The surface to be covered belongs to a SnoaL-like domain-containing protein from Actinomycetes. It is mostly nonpolar, rich in phenylalanine, alanine and valine, with threonines along one strand and a few charged residues, notably an arginine and a glutamate, among them. The binder is a nanobody that meets it with all three CDRs and a little framework. No binder described here has been made or tested: the structures are computed, and every statement about binding is a prediction.

Target sequence: MTPREIFDRMCAQWLANQPTFTAELLADDVVIETPFAAPGRPTRIDGRQRVLEYTRASRAAFPVRFDDCRTIAVHDTADPDVIVVEYELAGTHTTTGLTATAPFIAVLRTRDGKLAHWREYQHTLAIAQAVGRP
Starting nanobody sequence: QVQLVESGGGLVQAGGSLRLSCTASGYTGPFYLMAWYRQAPGKERELVAAIDLGGDTKYADSVKGRFTISRDNTKNTVSLQMDSLKPEDTAVYYCNAFNFGSSFGFFDDFWGQGTQVTVSS

Computed backbone of the complex, before any changes:
Amino acid sequence: MTPREIFDRMCAQWLANQPTFTAELLADDVVIETPFAAPGRPTRIDGRQRVLEYTRASRAAFPVRFDDCRTIAVHDTADPDVIVVEYELAGTHTTTGLTATAPFIAVLRTRDGKLAHWREYQHTLAIAQAVGRP
Amino acid sequence: QVQLVESGGGLVQAGGSLRLSCTASGYTGPFYLMAWYRQAPGKERELVAAIDLGGDTKYADSVKGRFTISRDNTKNTVSLQMDSLKPEDTAVYYCNAFNFGSSFGFFDDFWGQGTQVTVSS
């Protein structure tokens, strides 16, 4: 699978409200990173088994239903195994019914047709800035 | 350590008013969603009111027109103005703050310890 095809599969999982990653998608030594994670959350998860366990448990407990995935841009790099994606996820908080859209940037690396590295940035300040805009 | 601290609970006569307040500390950004829930003895916890960063609100049908939720995003504070109180509003009221943490289902969901509201007839 190409980096773009892997991203398309992840979008399909979000829209199906399924765990983002399937075992077949991941390299054995996959790394998932969230450098902007809130305090007390891991910023890095190493290995297919750990990634599957953690993200499946998190998705099962997650009180948000994704309604839309909008790709803003996909940037090819000089390395054909690496892309940068800009995207938005729209979702509904299941208890309150309130909706929101969250923007993301992620760096996606493949190896041998599998996801080897996913580094995702969610701009928490962008959520805060929505308050101050007329 | 993120902490939510509620205040403003107490005993009030039916038809009276109370204002609940909750402040989050130990968190550097505003929460996407802040809410009040309540639980009466022997009942399940229920949503009372919620407010997002943009000021959009949701209310339980039983409190519409009587309760008003508001937030101060600069202080990470959420408030609940409760007017025209009824004995059925008697419950422990819990502050809740929620943030969306990742596309893979990471999230922050923090709860206060609760504050008692008692409405006498």

Residues are numbered sequentially along each chain. In the starting nanobody, CDR3 does most of the work: F98, F100, F104, F106 and F107 all lie against the target, S103 hydrogen-bonds to the target's W14 and E120, and D108 forms a salt bridge with the target's R41. Each variant below is compared with the incumbent, the best design so far, and replaces it only if predicted to bind better.

Problem: The first variant carries Y32M in CDR1 and F104L in CDR3. Y32 hydrogen-bonds to the backbone of the target's T99 and touches A100; F104 contacts the target's T20, F21, I32, T34, T55 and W118. Is the Y32M/F104L variant predicted to be a stronger binder than the incumbent?

Solution: Yes, stronger, and it becomes the incumbent. M32 now touches the target's A102, and L104 keeps only T20, F21 and W118. Contacts are lost at both positions, so they do not explain the gain, though S102 does pick up a hydrogen bond to the target's E120.

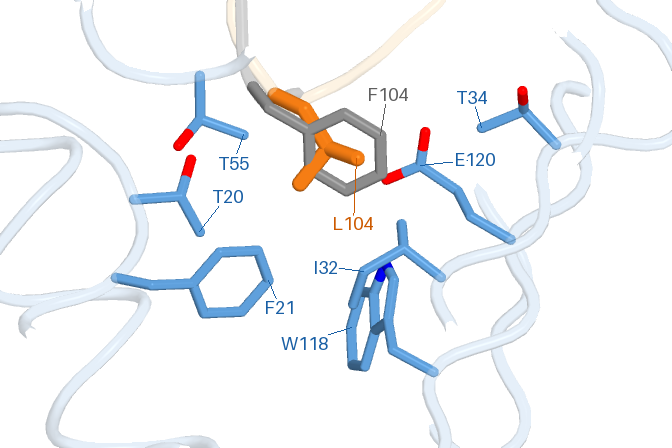
The F104L mutation near the target's T20, F21, T34 and W118, with the old side chain gray, the new one orange and the target's residues blue. In every panel, a dashed line is a polar contact in that particular model; only those that persist from model to model count as bonds in the text.

Problem: Next come S102N and F106L, both in CDR3. S102 hydrogen-bonds to the target's E120, and F106 lies against the target's I45, Y54 and S58. Is predicted binding to the target worse or better with S102N/F106L?

Solution: Worse. N102 gives up the E120 hydrogen bond and touches T34 instead, while L106 reaches only P42 and Y54. A likely reason is that leucine offers less surface than phenylalanine, but the two mutations are not separated.

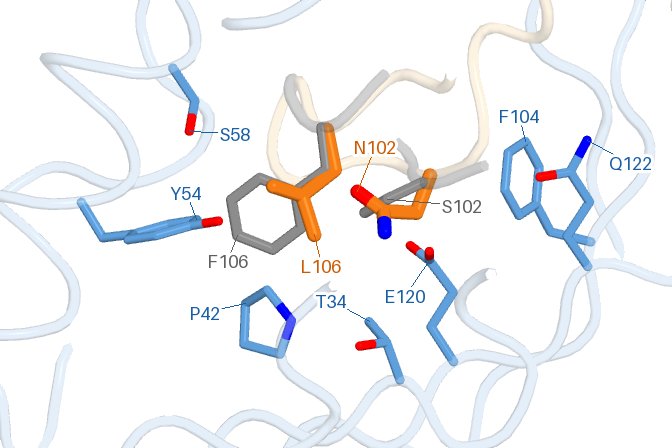
The F106L and S102N mutations near the target's T34, P42, Y54 and E120.

Problem: This variant pairs L33I in CDR1 with S103G in CDR3. L33 touches the target's H93 and L98. S103 makes backbone hydrogen bonds to the target's W14, T20 and E120, and its side chain hydrogen-bonds to E120 too. What do L33I/S103G do to the binder's predicted affinity?

Solution: Nothing meaningful; affinity holds about steady. I33 keeps both contacts, and G103 keeps the backbone bonds to W14 and T20 but loses those to E120. The E120 bonds may therefore matter less than they appear to, unless the other mutation compensates.

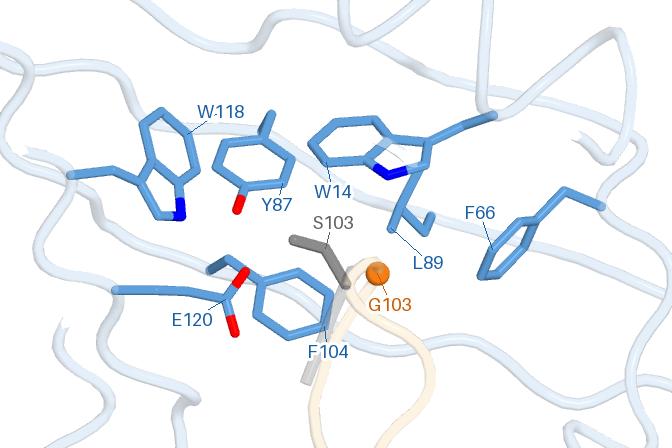
The S103G mutation near the target's W14, W118 and E120.

Problem: The same two positions change again, now to L33Q and S103Y. The incumbent still has L33 against the target's H93 and L98, and S103 bonded to W14, T20 and E120. Is L33Q/S103Y likely to make the binder stickier toward the target?

Solution: No, likely far less sticky. Q33 gains a hydrogen bond to T96 but loses H93, and Y103 has only loose contact with its neighbors, its hydrogen bonds gone. Tyrosine is probably too bulky for a spot that holds serine, though the polar Q33 may also contribute.

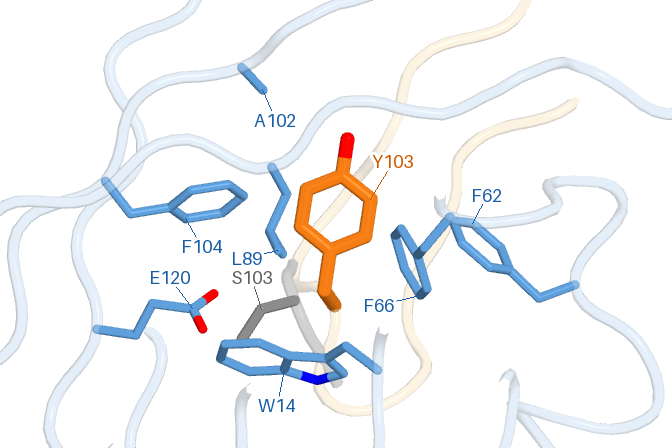
The S103Y mutation near the target's W14, F66, F104 and E120.

Problem: Two CDR1 mutations come together, P30A and L33M. P30 has no steady contact with the target; L33 touches the target's H93 and L98. Does the P30A/L33M variant bind the target more tightly than the incumbent, by prediction?

Solution: No, about as tightly. A30 comes only loosely near I127 and V131, and M33 keeps H93 and L98 while adding T96. Methionine is nonpolar like leucine, which probably explains why so little changes.

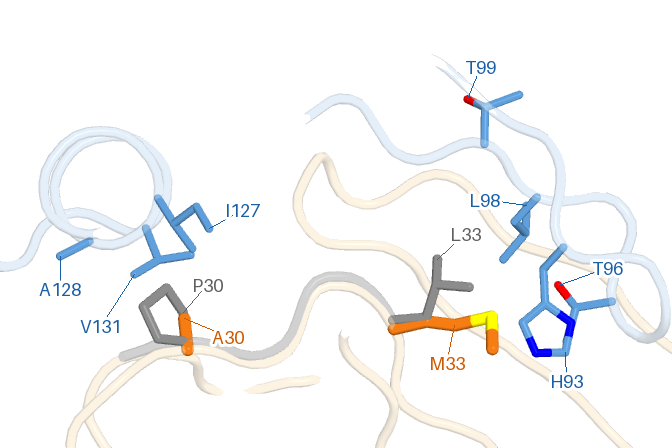
The L33M and P30A mutations near the target's H93, T96, L98 and I127.

Problem: Here F98W and S102L change CDR3. F98 sits against the target's P63, V64 and H93, and S102 hydrogen-bonds to the target's E120. True or false: with F98W/S102L, the binder is no longer predicted to bind the target as well as the incumbent.

Solution: True; it is predicted to bind far less well. The model cannot settle on a reliable placement for this variant, so there are no new contacts to interpret. Added bulk at 98 or a nonpolar side chain at 102 could be to blame, and nothing here tells them apart.

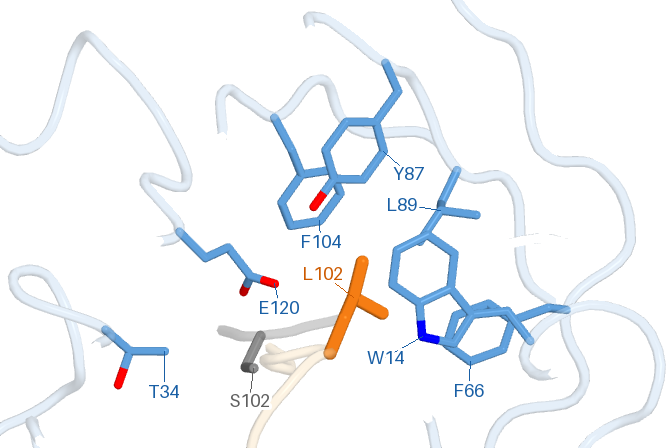
The S102L mutation near the target's W14, T34, F104 and E120.

Problem: F100D and S102R are next. F100 is surrounded by the target's F62, F66, A100, T101, A102 and F104, and its backbone hydrogen-bonds to Q122; S102 hydrogen-bonds to E120. Is the F100D/S102R variant predicted to be a stronger binder than the incumbent?

Solution: No, far weaker. D100 keeps only F62, and R102 touches Q122 but lies near the target's R41, which carries the same charge. A charged aspartate is a poor replacement for phenylalanine among so many nonpolar residues, and the arginine pair probably does not help.

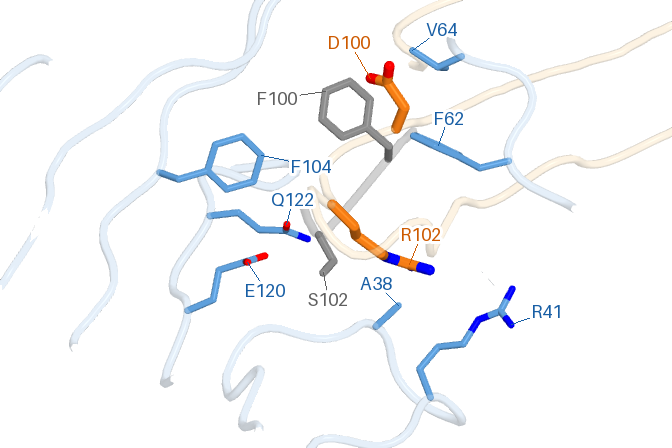
The F100D and S102R mutations near the target's R41, F62, F104 and Q122.

Problem: This variant has A50I in CDR2 and G105Q in CDR3. A50 touches the target's T96, while G105 is only loosely near S58, R59 and F62. Is predicted binding to the target worse or better with A50I/G105Q?

Solution: Worse, even though I50 keeps T96 and Q105 gains hydrogen bonds to Q18 and T20 along with contact to R59 and F62. Elsewhere, L33 loses L98, L47 loses T96 and F100 loses A100. The new polar bonds may not repay those nonpolar losses.

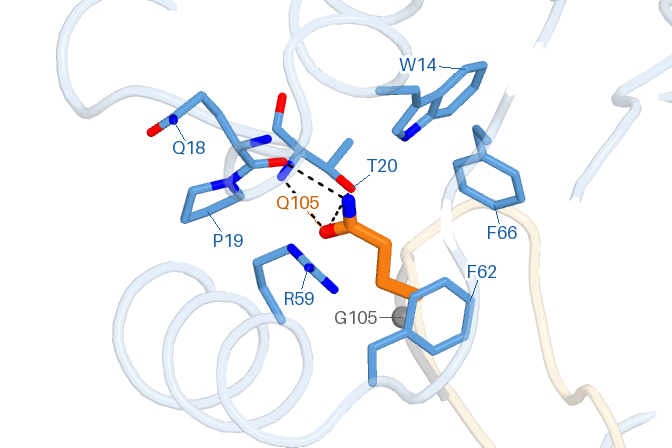
The G105Q mutation near the target's Q18, T20, R59 and F62.

Problem: F98Y and F106L both fall in CDR3. F98 rests on the target's P63, V64 and H93; F106 rests on I45, Y54 and S58. What do F98Y/F106L do to the binder's predicted affinity?

Solution: They lower it, by a large margin. Y98 keeps all three contacts, while L106 keeps only Y54. The added hydroxyl of tyrosine may sit badly against nonpolar neighbors, but the contacts alone do not account for so large a drop.

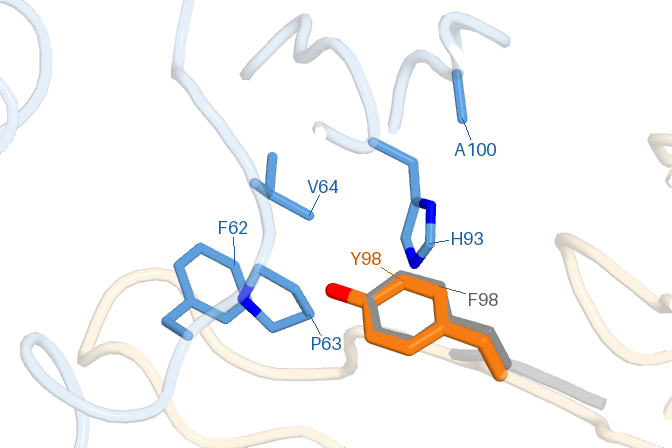
The F98Y mutation near the target's F62, P63, V64 and H93.

Problem: S103Y returns, this time with D108W. S103 hydrogen-bonds to the target's W14, T20 and E120, and D108 holds a salt bridge with the target's R41. Is S103Y/D108W likely to make the binder stickier toward the target?

Solution: No, likely less sticky. The whole pose shifts: Y103 finds hydrogen bonds to Q18 and T20 and many new neighbors, including P19 and F62, while W108 touches A38 and the salt bridge is gone. Losing that charge pair is a plausible cost, as is fitting tyrosine in at 103.

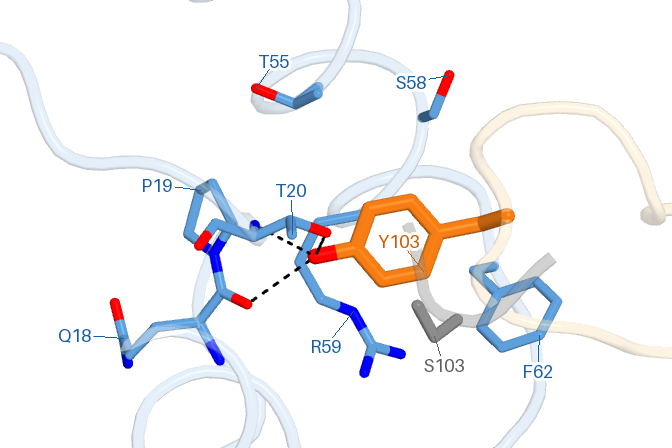
The S103Y mutation near the target's Q18, T20, R59 and F62, with the old binder laid onto the new pose.

Problem: L53W in CDR2 joins G101R in CDR3. L53 is only loosely near the target's I127 and V131, and G101 only loosely near F104, E120 and Q122. Does the L53W/G101R variant bind the target more tightly than the incumbent, by prediction?

Solution: No, about as tightly. W53 now touches A128, and R101 stays loosely placed, adding T124 to its surroundings. Neither position holds much of the interface, which probably explains the small effect.

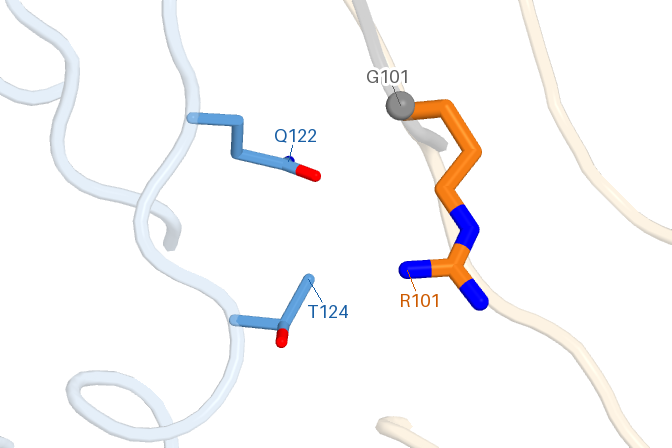
The G101R mutation near the target's Q122 and T124.

Problem: L33I appears again, now with F106W. L33 touches the target's H93 and L98, and F106 touches I45, Y54 and S58. True or false: with L33I/F106W, the binder is no longer predicted to bind the target as well as the incumbent.

Solution: False; it is predicted to bind better, and it becomes the incumbent. I33 keeps its contacts, and W106 holds Y54 while adding T34 and R41. The larger aromatic surface of tryptophan is the likelier source of the gain, but the pair is not split.

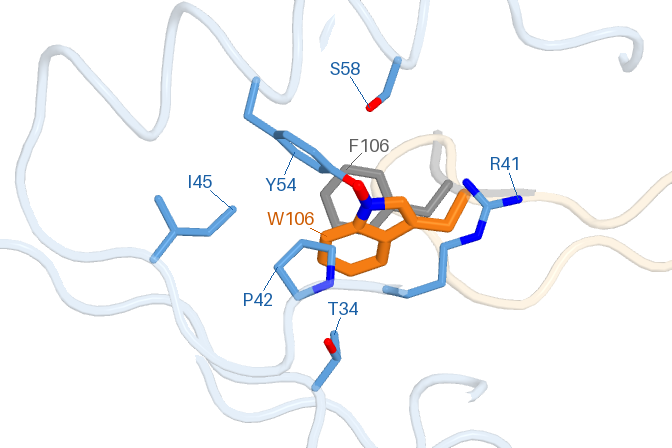
The F106W mutation near the target's T34, R41, Y54 and S58.

Problem: T28V in CDR1 comes with F107V in CDR3. T28 has no steady contact with the target; F107 lies against the target's A61, F62 and P63, and its backbone hydrogen-bonds to R41. Is the T28V/F107V variant predicted to be a stronger binder than the incumbent?

Solution: No, weaker. V28 still has no steady contact, and V107 keeps the backbone bond, F62 and P63 but loses A61. The smaller side chain at 107 probably covers less nonpolar surface.

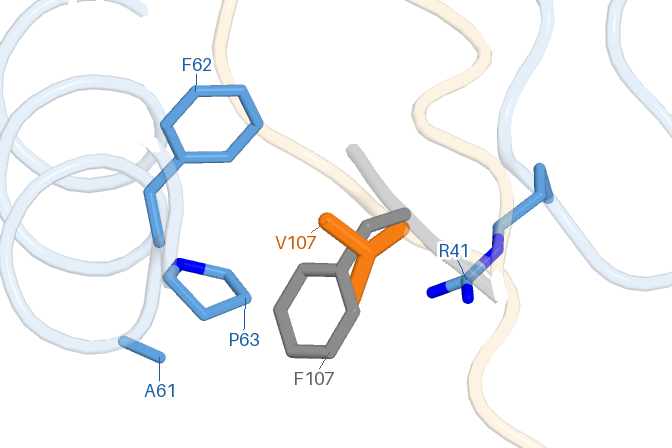
The F107V mutation near the target's R41, A61, F62 and P63.

Problem: Two CDR3 phenylalanines change at once, through F98W and F107M. F98 touches the target's P63, V64 and H93; F107 touches A61, F62 and P63 and has a backbone hydrogen bond to R41. Is predicted binding to the target worse or better with F98W/F107M?

Solution: Worse. W98 keeps its contacts and adds F62 and A100, but M107 loses A61 and the backbone bond to R41. Extra contact at 98 does not rescue the variant; the lost hydrogen bond may be part of the cost.

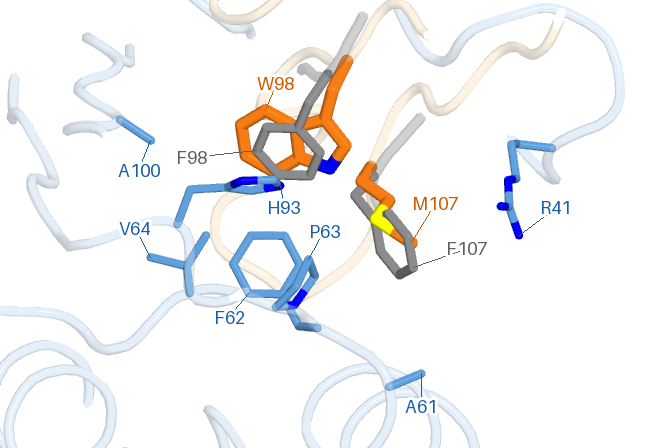
The F98W and F107M mutations near the target's R41, F62, P63 and H93.

Problem: D52N in CDR2 is paired with G101T in CDR3. D52 touches the target's L98, and G101 is only loosely near F104 and Q122. What do D52N/G101T do to the binder's predicted affinity?

Solution: They raise it, and this variant becomes the incumbent. N52 keeps L98 and adds a hydrogen bond to the backbone of T99, while T101 stays loosely near Q122. W106 also gains a hydrogen bond to S58. Replacing a charged side chain with a neutral one that still hydrogen-bonds probably helps, though G101T is not ruled out.

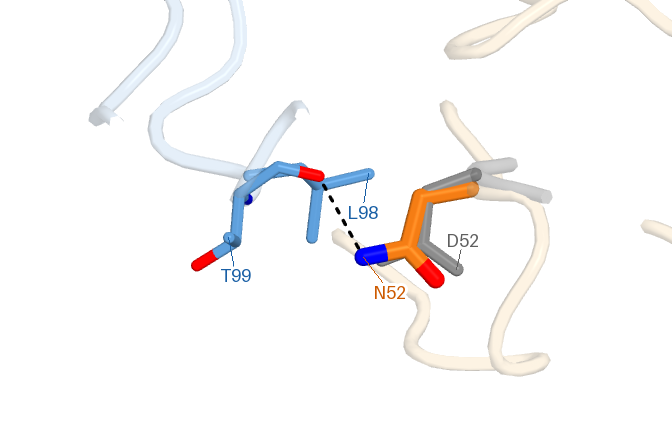
The D52N mutation near the target's L98 and T99.

Problem: T57I in CDR2 accompanies S102W in CDR3. T57 is only loosely near the target's L98, and S102 now only loosely near F104, E120 and Q122. Is T57I/S102W likely to make the binder stickier toward the target?

Solution: No, likely less sticky. I57 stays as loosely placed as before, while W102 lies against T34 and E120. A bulky aromatic beside the charged E120 may be a poor match, despite the added contact.

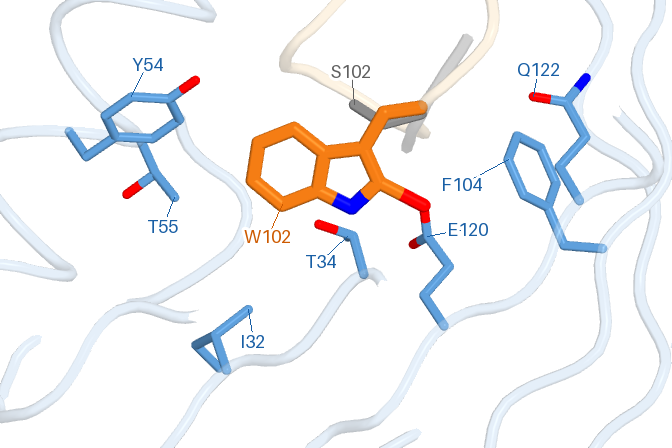
The S102W mutation near the target's T34, F104, E120 and Q122.

Problem: F98H and T101S change CDR3. F98 touches the target's P63, V64 and H93, and T101 is only loosely near Q122. Does the F98H/T101S variant bind the target more tightly than the incumbent, by prediction?

Solution: No, far less tightly. H98 keeps H93 but loses P63 and V64, and S101 remains loosely placed. Histidine is more polar than phenylalanine, so it probably suits these nonpolar neighbors less well.

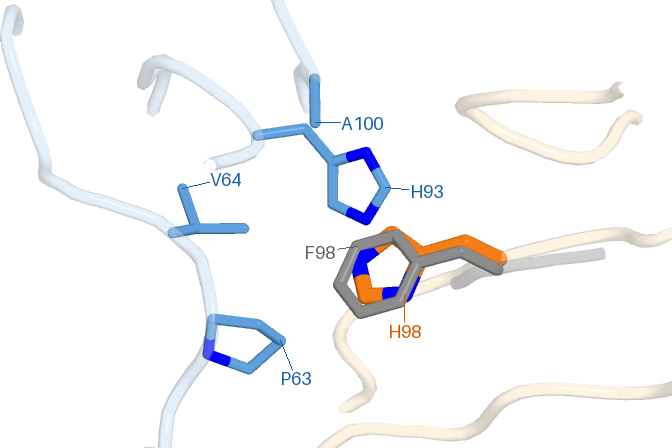
The F98H mutation near the target's P63, V64, H93 and A100.

Problem: The last variant carries G29E in CDR1 and F100W in CDR3. G29 has no steady contact with the target; F100 touches the target's F62, F66, L89, A100, T101, A102 and F104, with a backbone hydrogen bond to Q122. True or false: with G29E/F100W, the binder is no longer predicted to bind the target as well as the incumbent.

Solution: True; it is predicted to bind less well. E29 touches T124, and W100 keeps the backbone bond and most neighbors, adding V64 and A90 but losing T101. Tryptophan may be too large for a site already filled by phenylalanine.

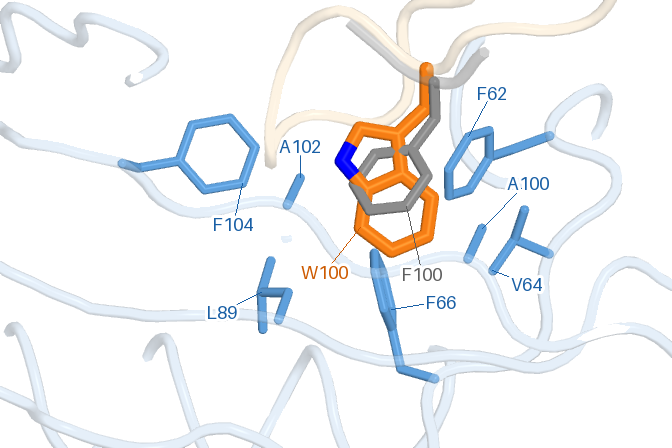
The F100W mutation near the target's F62, V64, F66 and F104.

The best design is therefore the incumbent left by D52N/G101T. It carries Y32M, L33I, D52N, F104L, F106W and G101T, and is predicted to bind far better than the starting nanobody.

Final nanobody sequence: QVQLVESGGGLVQAGGSLRLSCTASGYTGPFMIMAWYRQAPGKERELVAAINLGGDTKYADSVKGRFTISRDNTKNTVSLQMDSLKPEDTAVYYCNAFNFTSSLGWFDDFWGQGTQVTVSS

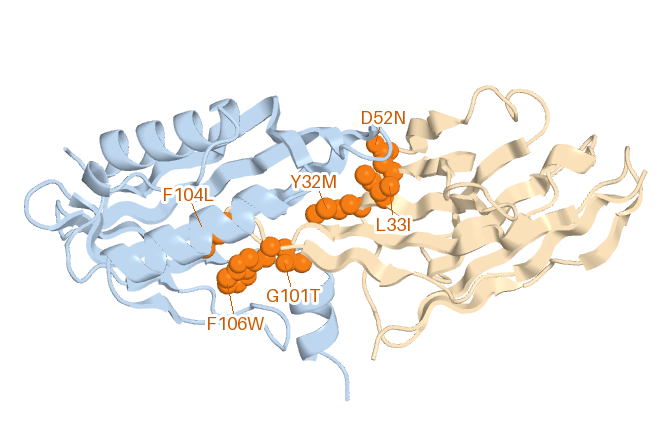
The whole final complex, with the target pale blue, the binder pale orange and the side chains that differ from the start as orange spheres.

What does this target want from a binder? The predictions favor a CDR3 built on aromatic side chains. Phenylalanine is the best choice tried at 98, against the target's P63, V64 and H93: tryptophan, tyrosine and histidine all sit in losing variants. It is also the best tried at 100, among F62, F66, L89 and F104, where aspartate and tryptophan both lose. At 107, valine and methionine fare worse than phenylalanine. At 106, tryptophan appears in a winning variant and leucine only in losing ones, so a broad aromatic looks favored beside T34, R41 and Y54.

Position 103, near W14 and E120, favors a small residue: glycine roughly holds level, while tyrosine loses twice. Serine remains the safest choice at 102, since asparagine, leucine, arginine and tryptophan all appear in losing variants. At 33, by H93 and L98, nonpolar isoleucine and methionine are tolerated, while glutamine appears only in a variant that fares far worse. Asparagine at 52, bonded to the backbone of T99, looks useful, and D108 is worth keeping for its salt bridge with R41.

The things to avoid are charge at 100, bulk at 103 and polar replacements at 98. Because every variant changes two positions at once, these remain leanings, not proofs, and the benefit of Y32M with F104L is still unexplained by the contacts.